# A nanobody against a DUF4926 domain-containing protein

The target is a small DUF4926 domain-containing protein from Bacteroidota, or possibly one domain of it.

Target sequence: MKDETIKILDIVALLKDLPNEKLLRGQIGTVVERYSDTDFEVEFSDNNGKTIFMLTLNTGDIMLLHNELVSA

Starting nanobody: QVQLVESGGGLVQAGGSLRLSCAASGFTFSKSSMYWYRQAPGKEREWVAAISRSGRVTRYADSVKGRFTISRDNAKNTVYLQMNSLKPEDTAVYYCNVLVRTSSGDFIEYWGQGTQVTVSA

The predicted pose of the binder on its target:
């Protein structure tokens, strides 16, 4: 079954760099608001927890991450 | 032309309050998250607070939690920082900040000119 619908609290990876090295491709964020089927507010923090970025990203900017192992 | 113009800074005694405003123009304000940063003399610029485009999600640096409140008025294209229980270590130039999404899907970062906040002992 498909599980491609992104929901609040889903974990996503950023698929592209953002300017001034603010965020890099592959960084992990949490969905904190859903605006539509394709647009979400995603929260990122640095490793030190000193800075929190929130951005509206669309499904082309992010990849849903799964936190379960797939059975072989 | 994206512009961010901060106001509301000044001199205040410790324990006092100030409300900063950042008037935004030249982009779709209601589609962008907004940020406050500050920079004290001789120090790196540091993040203070963030607010989602809807205004429903807010986040704060540990040093200001419980004392500062970020808010926005999307009808007035303005973001605010209410600063209560001010301390001398809050002395800094305060900047509002935004990442604006372009038509190509890339983001461009913009900063205001800043407003000085000075907290005397």
């Amino acid at each position: 079954m498909k599980d491609e619908t992104i929901k609040i609290l889903d974990i996503v990876a950023l698929l592209k760099d953002l300017p001034n090295e603010k965020l890099l491709r592959g960084q992990i964020g949490t969905v904190v608001e859903r605006y539509s089927d394709t647009d979400f507010e995603v929260e990122f923090s640095d490793n030190n927890g000193k800075t929190i970025f929130m951005l509206t990203l669309n499904t082309g900017d992010i990849m849903l991450l799964h936190n379960e192992l797939v059975s072989a | 032309q994206v512009q961010l113009v901060e106001s509301g800074g000044g001199l205040v005694q410790a324990g006092g309050s100030l409300r900063l405003s950042c008037a935004a123009s030249g982009f779709t304000f209601s589609k962008s998250s907004m940020y406050w940063y500050r920079q004290a003399p001789g120090k790196e610029r540091e993040w203070v607070a963030a607010i989602s485009r809807s205004g429903r999600v807010t986040r704060y640096a540990d040093s200001v939690k419980g004392r500062f409140t970020i808010s926005r008025d999307n009808a007035k294209n303005t973001v605010y920082l209410q600063m209560n229980s001010l301390k001398p270590e809050d002395t800094a130039v305060y900047y509002c900040n935004v990442l604006v999404r372009t038509s190509s899907g890339d983001f461009i970062e913009y900063w205001g000119q800043g407003t000085q906040v000075t907290v005397s002992a």

The site centers on the target's strand from T51 to N58, which presents the hydrophobic I52, F53, M54 and L55. Other strands contribute the acidic E33, E41 and E43, a loop brings K16, L18, P19 and K22, and a helix supplies D61. Numbering is sequential along each chain and follows no antibody scheme. All structures and outcomes here are computed, and none has been measured.

## Trial 1: K31->T + S33->L + R53->M

Introduced into the starting binder, K31->T + S33->L + R53->M is a large setback for predicted binding. In the starting design, the binder's K31 only grazes target T56, S33 hydrogen-bonds to target E41 and the M54 backbone, and R53 lies against target Y35 and T56. The variant cannot be placed reliably. Leucine lacks serine's hydroxyl and needs more room, a plausible cause, though the replacements are not separated.

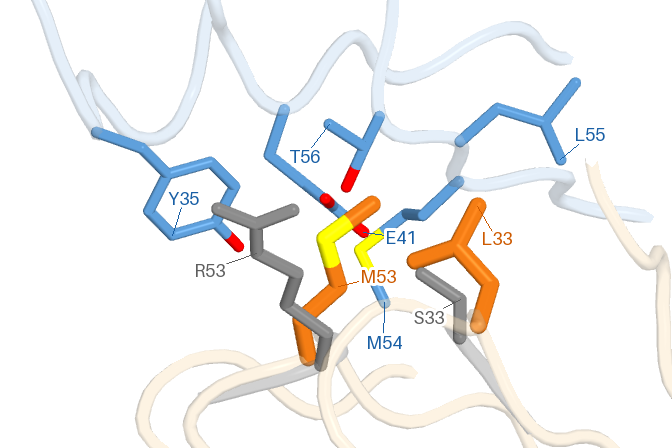
S33->L and R53->M near target Y35, E41, M54 and T56, with the variant laid onto the earlier pose, old side chains gray, new ones orange and target residues blue. Dashes in these pictures mark polar contacts in a single prediction; the discussion ignores those that don't recur across predictions.

## Trial 2: A50->V + L99->F + E109->K

A50->V + L99->F + E109->K favors binding to the target in the prediction. In CDR2, V50 rests on target M54, which alanine only brushed. In CDR3, F99 keeps leucine's contact with target L55 and reaches F53, while the binder's F107 also gains L55. K109 gives up glutamate's salt bridge to target K22 and its hydrogen bond to N20. Fuller hydrophobic packing may outweigh that loss. All three replacements are carried forward into the best design so far.

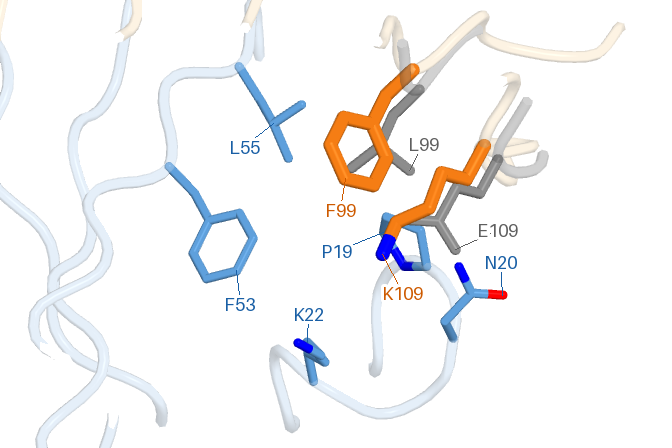
L99->F and E109->K beside target N20, K22, F53 and L55.

## Trial 3: R53->I + F99->V + R101->Y

The R53->I + F99->V + R101->Y variant is expected to lose much of its affinity. No dependable binding mode emerges. Valine is probably too short to span target F53 and L55 as F99 does, and tyrosine cannot reproduce the salt bridge from R101 to target D61. R53's contact with target Y35 is also at stake.

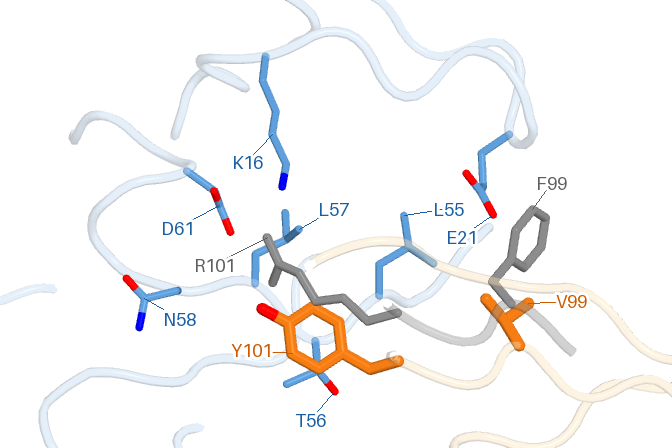
R101->Y and F99->V near target K16, L55 and D61.

## Trial 4: Y35->D + F99->I

The modelled grip of the Y35->D + F99->I variant on the target loosens. The binder's Y35, in CDR1, lies against target F53 and hydrogen-bonds to the M54 backbone, whereas the short, charged aspartate merely skims I52. I99 retains target L55 but loses F53. Both aromatic partners of F53 disappear together, which likely explains the decline.

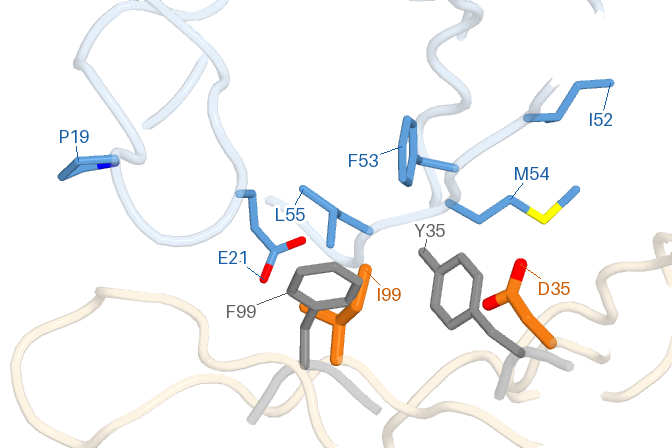
F99->I and Y35->D beside target I52, F53, M54 and L55.

## Trial 5: Y35->H + R53->G + S104->T

If Y35->H + R53->G + S104->T goes ahead, the best design so far is predicted to remain much the better binder. Histidine preserves tyrosine's contacts with target F53 and M54. G53 trades side-chain packing against target Y35 for a backbone hydrogen bond, and T104 loses serine's faint touch on target K16. Nearby, the binder's S54 gains a backbone hydrogen bond to target E33, while V57 loses contact with it. These modest shifts do not clearly explain so large a drop.

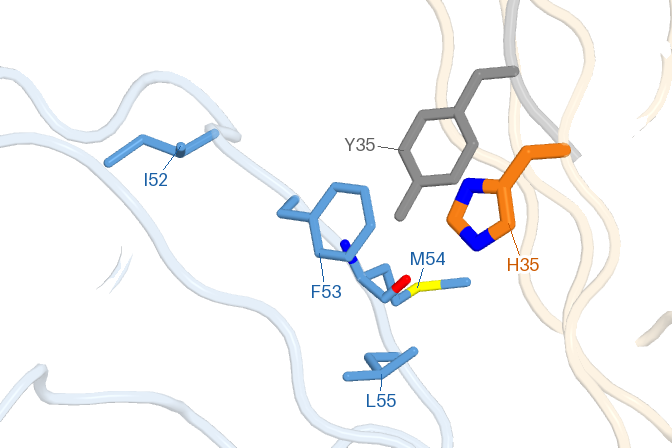
Y35->H beside target I52, F53, M54 and L55.

## Trial 6: R101->D + F107->Q

Against the target, the R101->D + F107->Q variant is predicted to perform far worse than the best design so far. Its position on the target is uncertain. Aspartate would put a negative charge where R101 pairs with target D61. Polar glutamine seems a poor substitute for F107, which covers the hydrophobic patch of target L18, P19, L55 and L57.

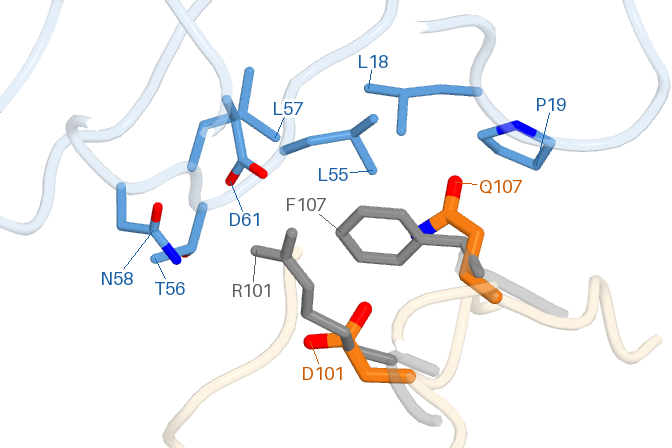
F107->Q and R101->D near target L18, P19, L55 and D61, with the variant laid onto the earlier pose.

## Trial 7: R53->Q + S54->Y + R101->N

Introduced into this binder, R53->Q + S54->Y + R101->N is a severe setback for computed binding. The model settles on no trustworthy arrangement. Tyrosine may be too bulky to repeat S54's hydrogen bond to target E33, glutamine offers target Y35 less surface than R53 does, and neutral asparagine cannot form a salt bridge with target D61.

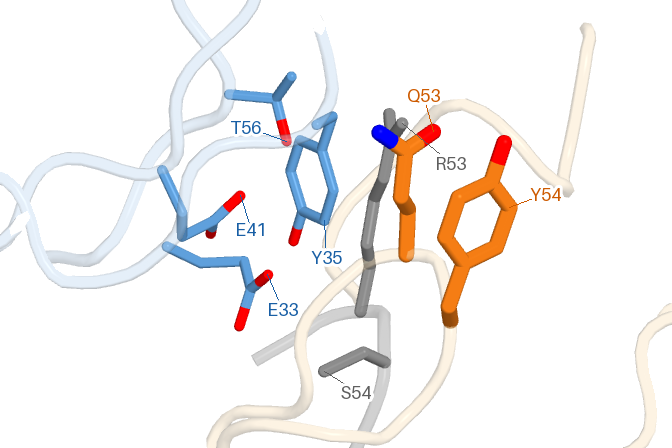
R53->Q and S54->Y near target E33, Y35, E41 and T56.

## Trial 8: S33->R + Y35->K + R53->S

S33->R + Y35->K + R53->S strongly disfavors predicted binding. No convincing complex results. The binder's S33 and Y35 both hydrogen-bond to the backbone of target M54, and long, charged side chains probably fit that close approach badly, even with acidic E41 nearby. Serine also leaves little to rest on target Y35 in place of R53.

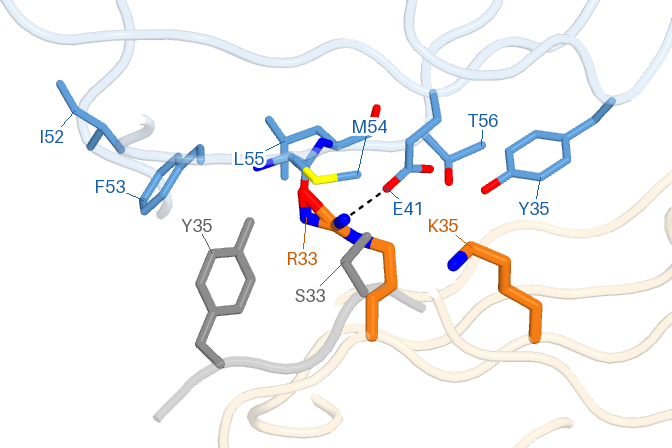
S33->R and Y35->K near target E41, F53 and M54.

## Trial 9: R101->Y + S104->F

The R101->Y + S104->F variant is expected to lose affinity sharply. Y101 hydrogen-bonds to target K16, relieving arginine's like-charge encounter with that lysine, but forfeits the salt bridge to D61. F104 finds no lasting partner where serine grazed K16. The salt bridge thus appears worth more than the repulsion costs, although F104 may share the blame.

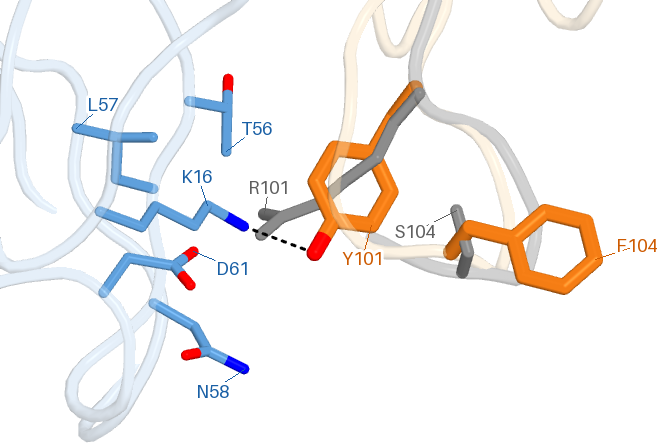
R101->Y and S104->F near target K16, N58 and D61.

## Trial 10: Y35->W + S52->T + R59->S

The predicted grip of the Y35->W + S52->T + R59->S variant loosens greatly. Its placement is unreliable. Serine cannot replace R59, whose charged tip pairs with target E43 while the side chain lies along I52 and M54. Tryptophan may crowd the place of the binder's Y35 beside target F53, and threonine adds a methyl group where S52 meets target E33 and E41.

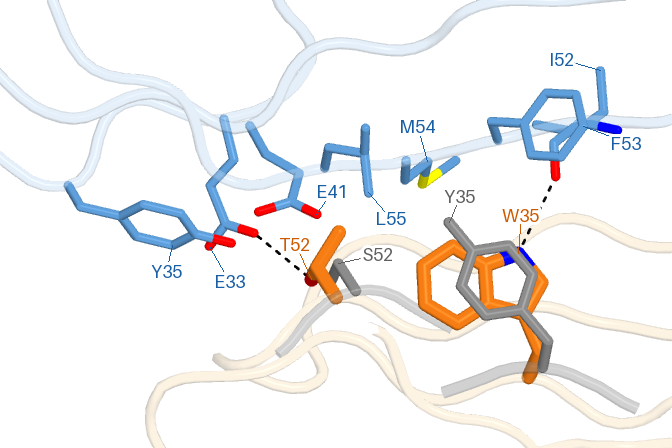
Y35->W and S52->T near target E33, E41, F53 and M54.

## Trial 11: V50->A + S52->G

If V50->A + S52->G goes ahead, the best design so far is roughly matched in predicted binding. The nanobody, however, sits differently. A50 meets target T56 rather than M54, and G52, lacking serine's hydrogen bond to E33, only brushes E21 and L55. The tie therefore says little about whether V50 and S52 are dispensable in the original pose. Neither replacement is kept.

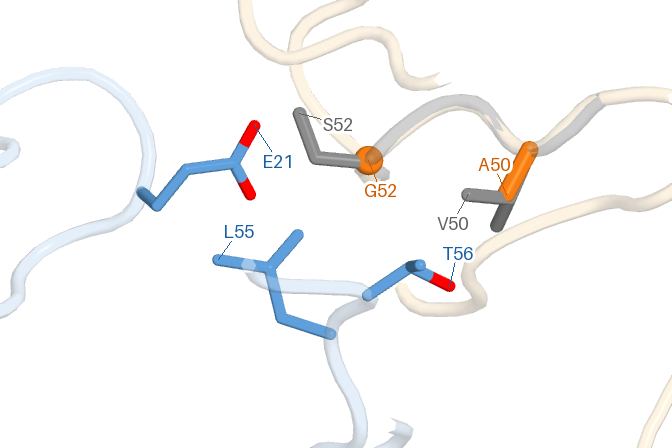
S52->G and V50->A near target E21, L55 and T56, with the old binder laid onto the new pose.

## Trial 12: R53->P + R59->N + R101->K

Against the target, the R53->P + R59->N + R101->K variant is computed to bind far worse. It finds no well-defined position. Asparagine lacks the charge and reach that link R59 to target E43, and proline may distort CDR2 beside target Y35. Lysine keeps a positive charge for target D61, but cannot be judged in this company.

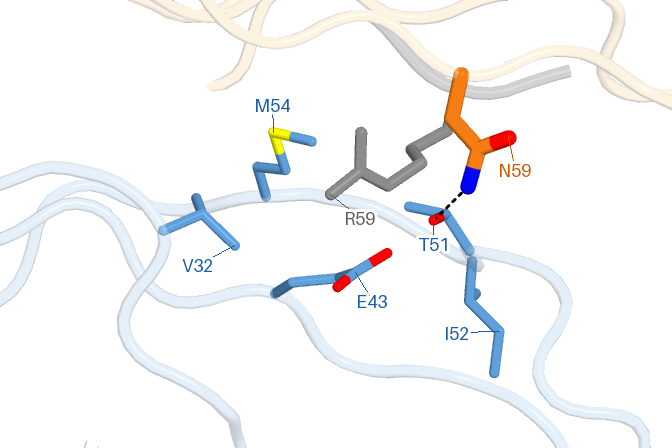
R59->N near target E43, I52 and M54.

## Trial 13: Y35->V + R56->K + F99->Y

Introduced together, Y35->V + R56->K + F99->Y is a major setback for modelled binding. The variant docks without any certainty. Valine has neither the ring nor the hydroxyl that the binder's Y35 offers target F53 and M54. The other replacements are milder: lysine might preserve R56's salt bridge to target E33, and Y99 adds a hydroxyl near hydrophobic F53 and L55.

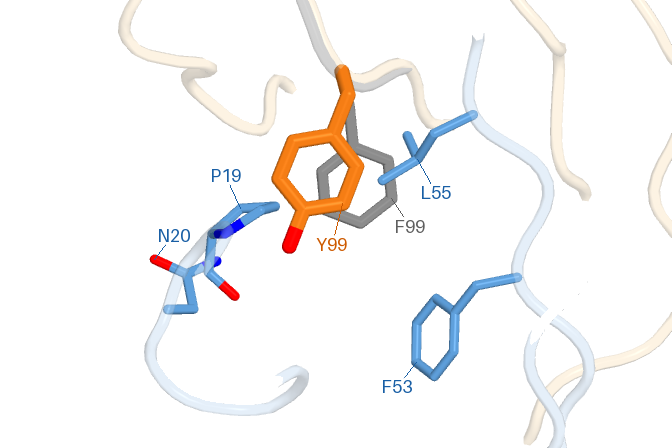
F99->Y near target P19, F53 and L55, with the variant laid onto the earlier pose.

## Trial 14: V57->Y + R59->A

V57->Y + R59->A heavily disfavors binding in the prediction. The complex is left undetermined. The binder's V57 nestles against target V32, E33 and M54, where tyrosine may not fit. Alanine removes R59's salt bridge to target E43 and most of the side chain that covers I52 and M54.

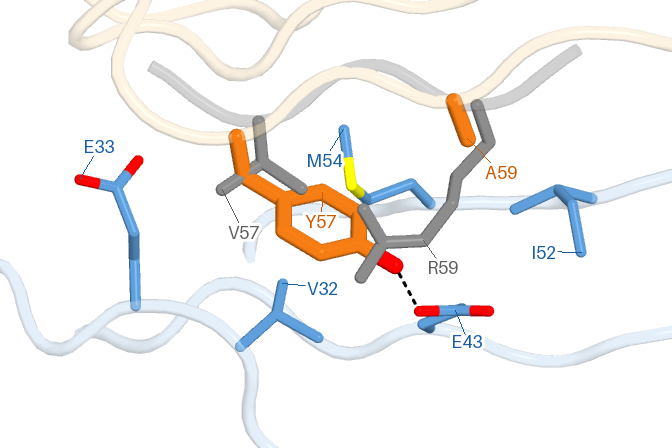
V57->Y and R59->A near target V32, E33, E43 and M54.

## Trial 15: R53->Y + V57->G + K109->D

The R53->Y + V57->G + K109->D variant is expected to lose a great deal of affinity. Y53 keeps target Y35 and adds T56, and D109 hydrogen-bonds to target N20, which lysine scarcely reached. G57, though, loses target V32 and only skims E33 and M54. The missing valine is the likeliest cause, since the other positions gain contacts.

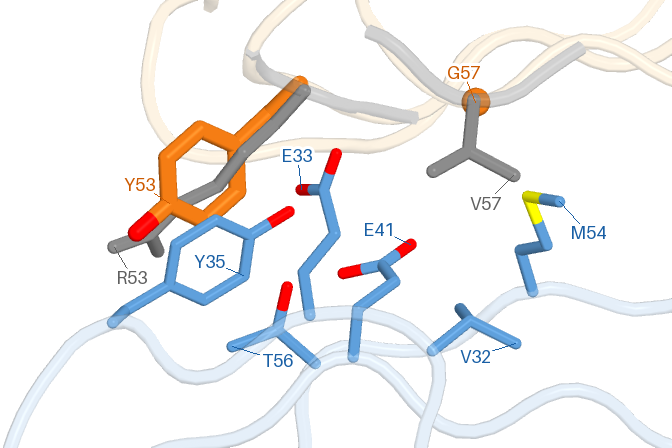
R53->Y and V57->G beside target V32, E33, Y35 and M54.

## Trial 16: Y35->F + R59->I

The computed grip of the Y35->F + R59->I variant loosens markedly. No credible pose is found. Phenylalanine retains a ring for target F53 but lacks the hydroxyl to bond with the M54 backbone, and isoleucine cannot pair with the charge of target E43.

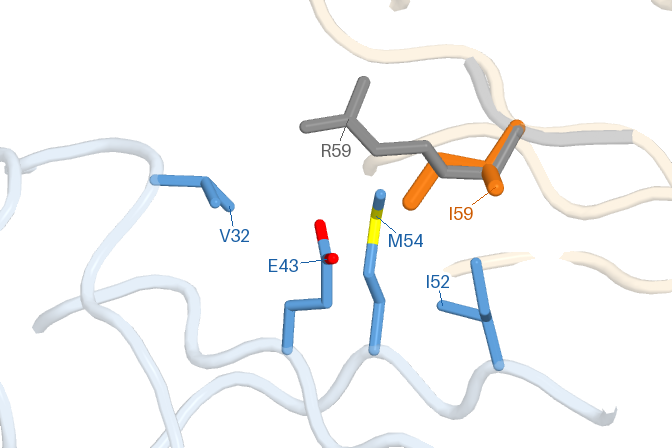
R59->I near target E43, I52 and M54, with the variant laid onto the earlier pose.

## Trial 17: V50->I + R59->I

If V50->I + R59->I goes ahead, the best design so far remains the better predicted binder. I50 adds target I52 to valine's contact with M54. I59 touches target E43 and I52 but loses the salt bridge and M54. The binder's framework W47 exchanges packing against target T51 for a hydrogen bond to the K50 backbone. The lost charge pair probably costs more than the added packing repays. The milder decline than in trial 16 suggests that tyrosine's hydroxyl matters, or that I50 partly compensates.

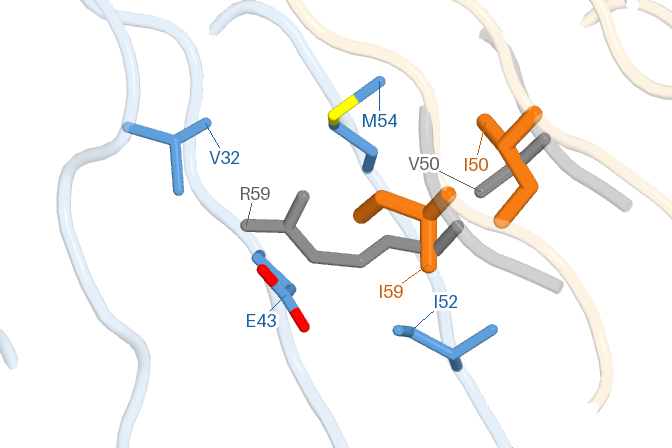
R59->I and V50->I beside target E43, I52 and M54.

## Trial 18: F107->M + K109->E

Against the target, the F107->M + K109->E variant is predicted to perform better than the best design so far. Flexible methionine keeps phenylalanine's contacts with target L18, P19 and L55, though not L57. E109 restores the starting salt bridge to target K22, where lysine only grazed N20. The binder's F99 now reaches K22 too, and R101 hydrogen-bonds to the target's T56 backbone, while G105 loses its hydrogen bond to K16. The recovered charge pair is a plausible source of the gain, but is not isolated. Both replacements are carried forward.

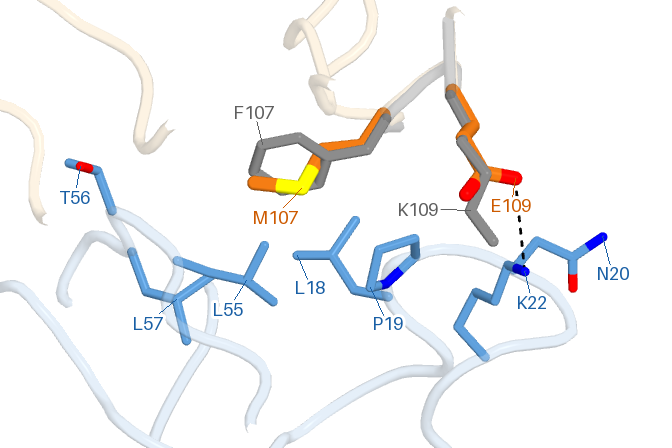
F107->M and K109->E beside target L18, P19, K22 and L55.

## The resulting design

The best design overall comes from trial 18 and differs from the start by A50->V + L99->F + F107->M. It is predicted to bind far better than the starting nanobody, with moderate confidence in the interface.

Final sequence: QVQLVESGGGLVQAGGSLRLSCAASGFTFSKSSMYWYRQAPGKEREWVAVISRSGRVTRYADSVKGRFTISRDNAKNTVYLQMNSLKPEDTAVYYCNVFVRTSSGDMIEYWGQGTQVTVSA

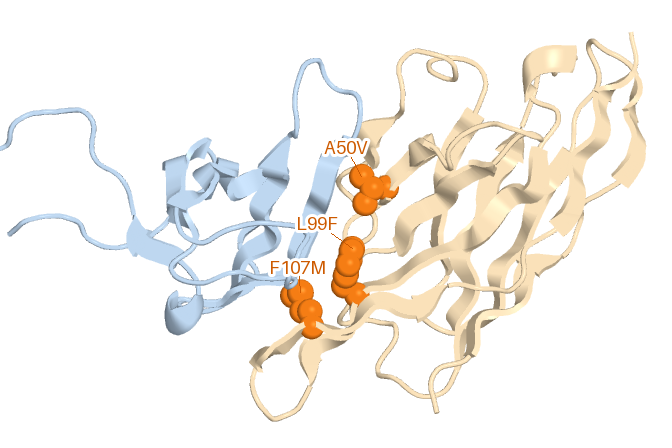
The whole final complex, with the target pale blue, the binder pale orange and side chains that differ from the start as orange spheres.

## What this target wants from a binder

The predictions favor hydrophobic cover for the target's central strand and neighboring loop. On the binder, that means aromatic Y35 and F99 against target F53, compact V50 and V57 against M54, framework W47 over T51 and I52, and a nonpolar residue such as M107 over L18, P19 and L55.

Around this core, they favor small hydroxyl side chains at binder positions 33, 52 and 54 for target E41 and E33, with S33 and Y35 also bonding to the M54 backbone. The binder's R53 lies against target Y35, and its charges complement the target's: R59 with E43, R101 with D61 and E109 with K22.

They disfavor bulk in place of those serines, loss of the aromatic rings around target F53, glycine at binder position 57 and uncharged residues at 59 or 101. Since every trial combines replacements, these preferences are inferences from groups of changes.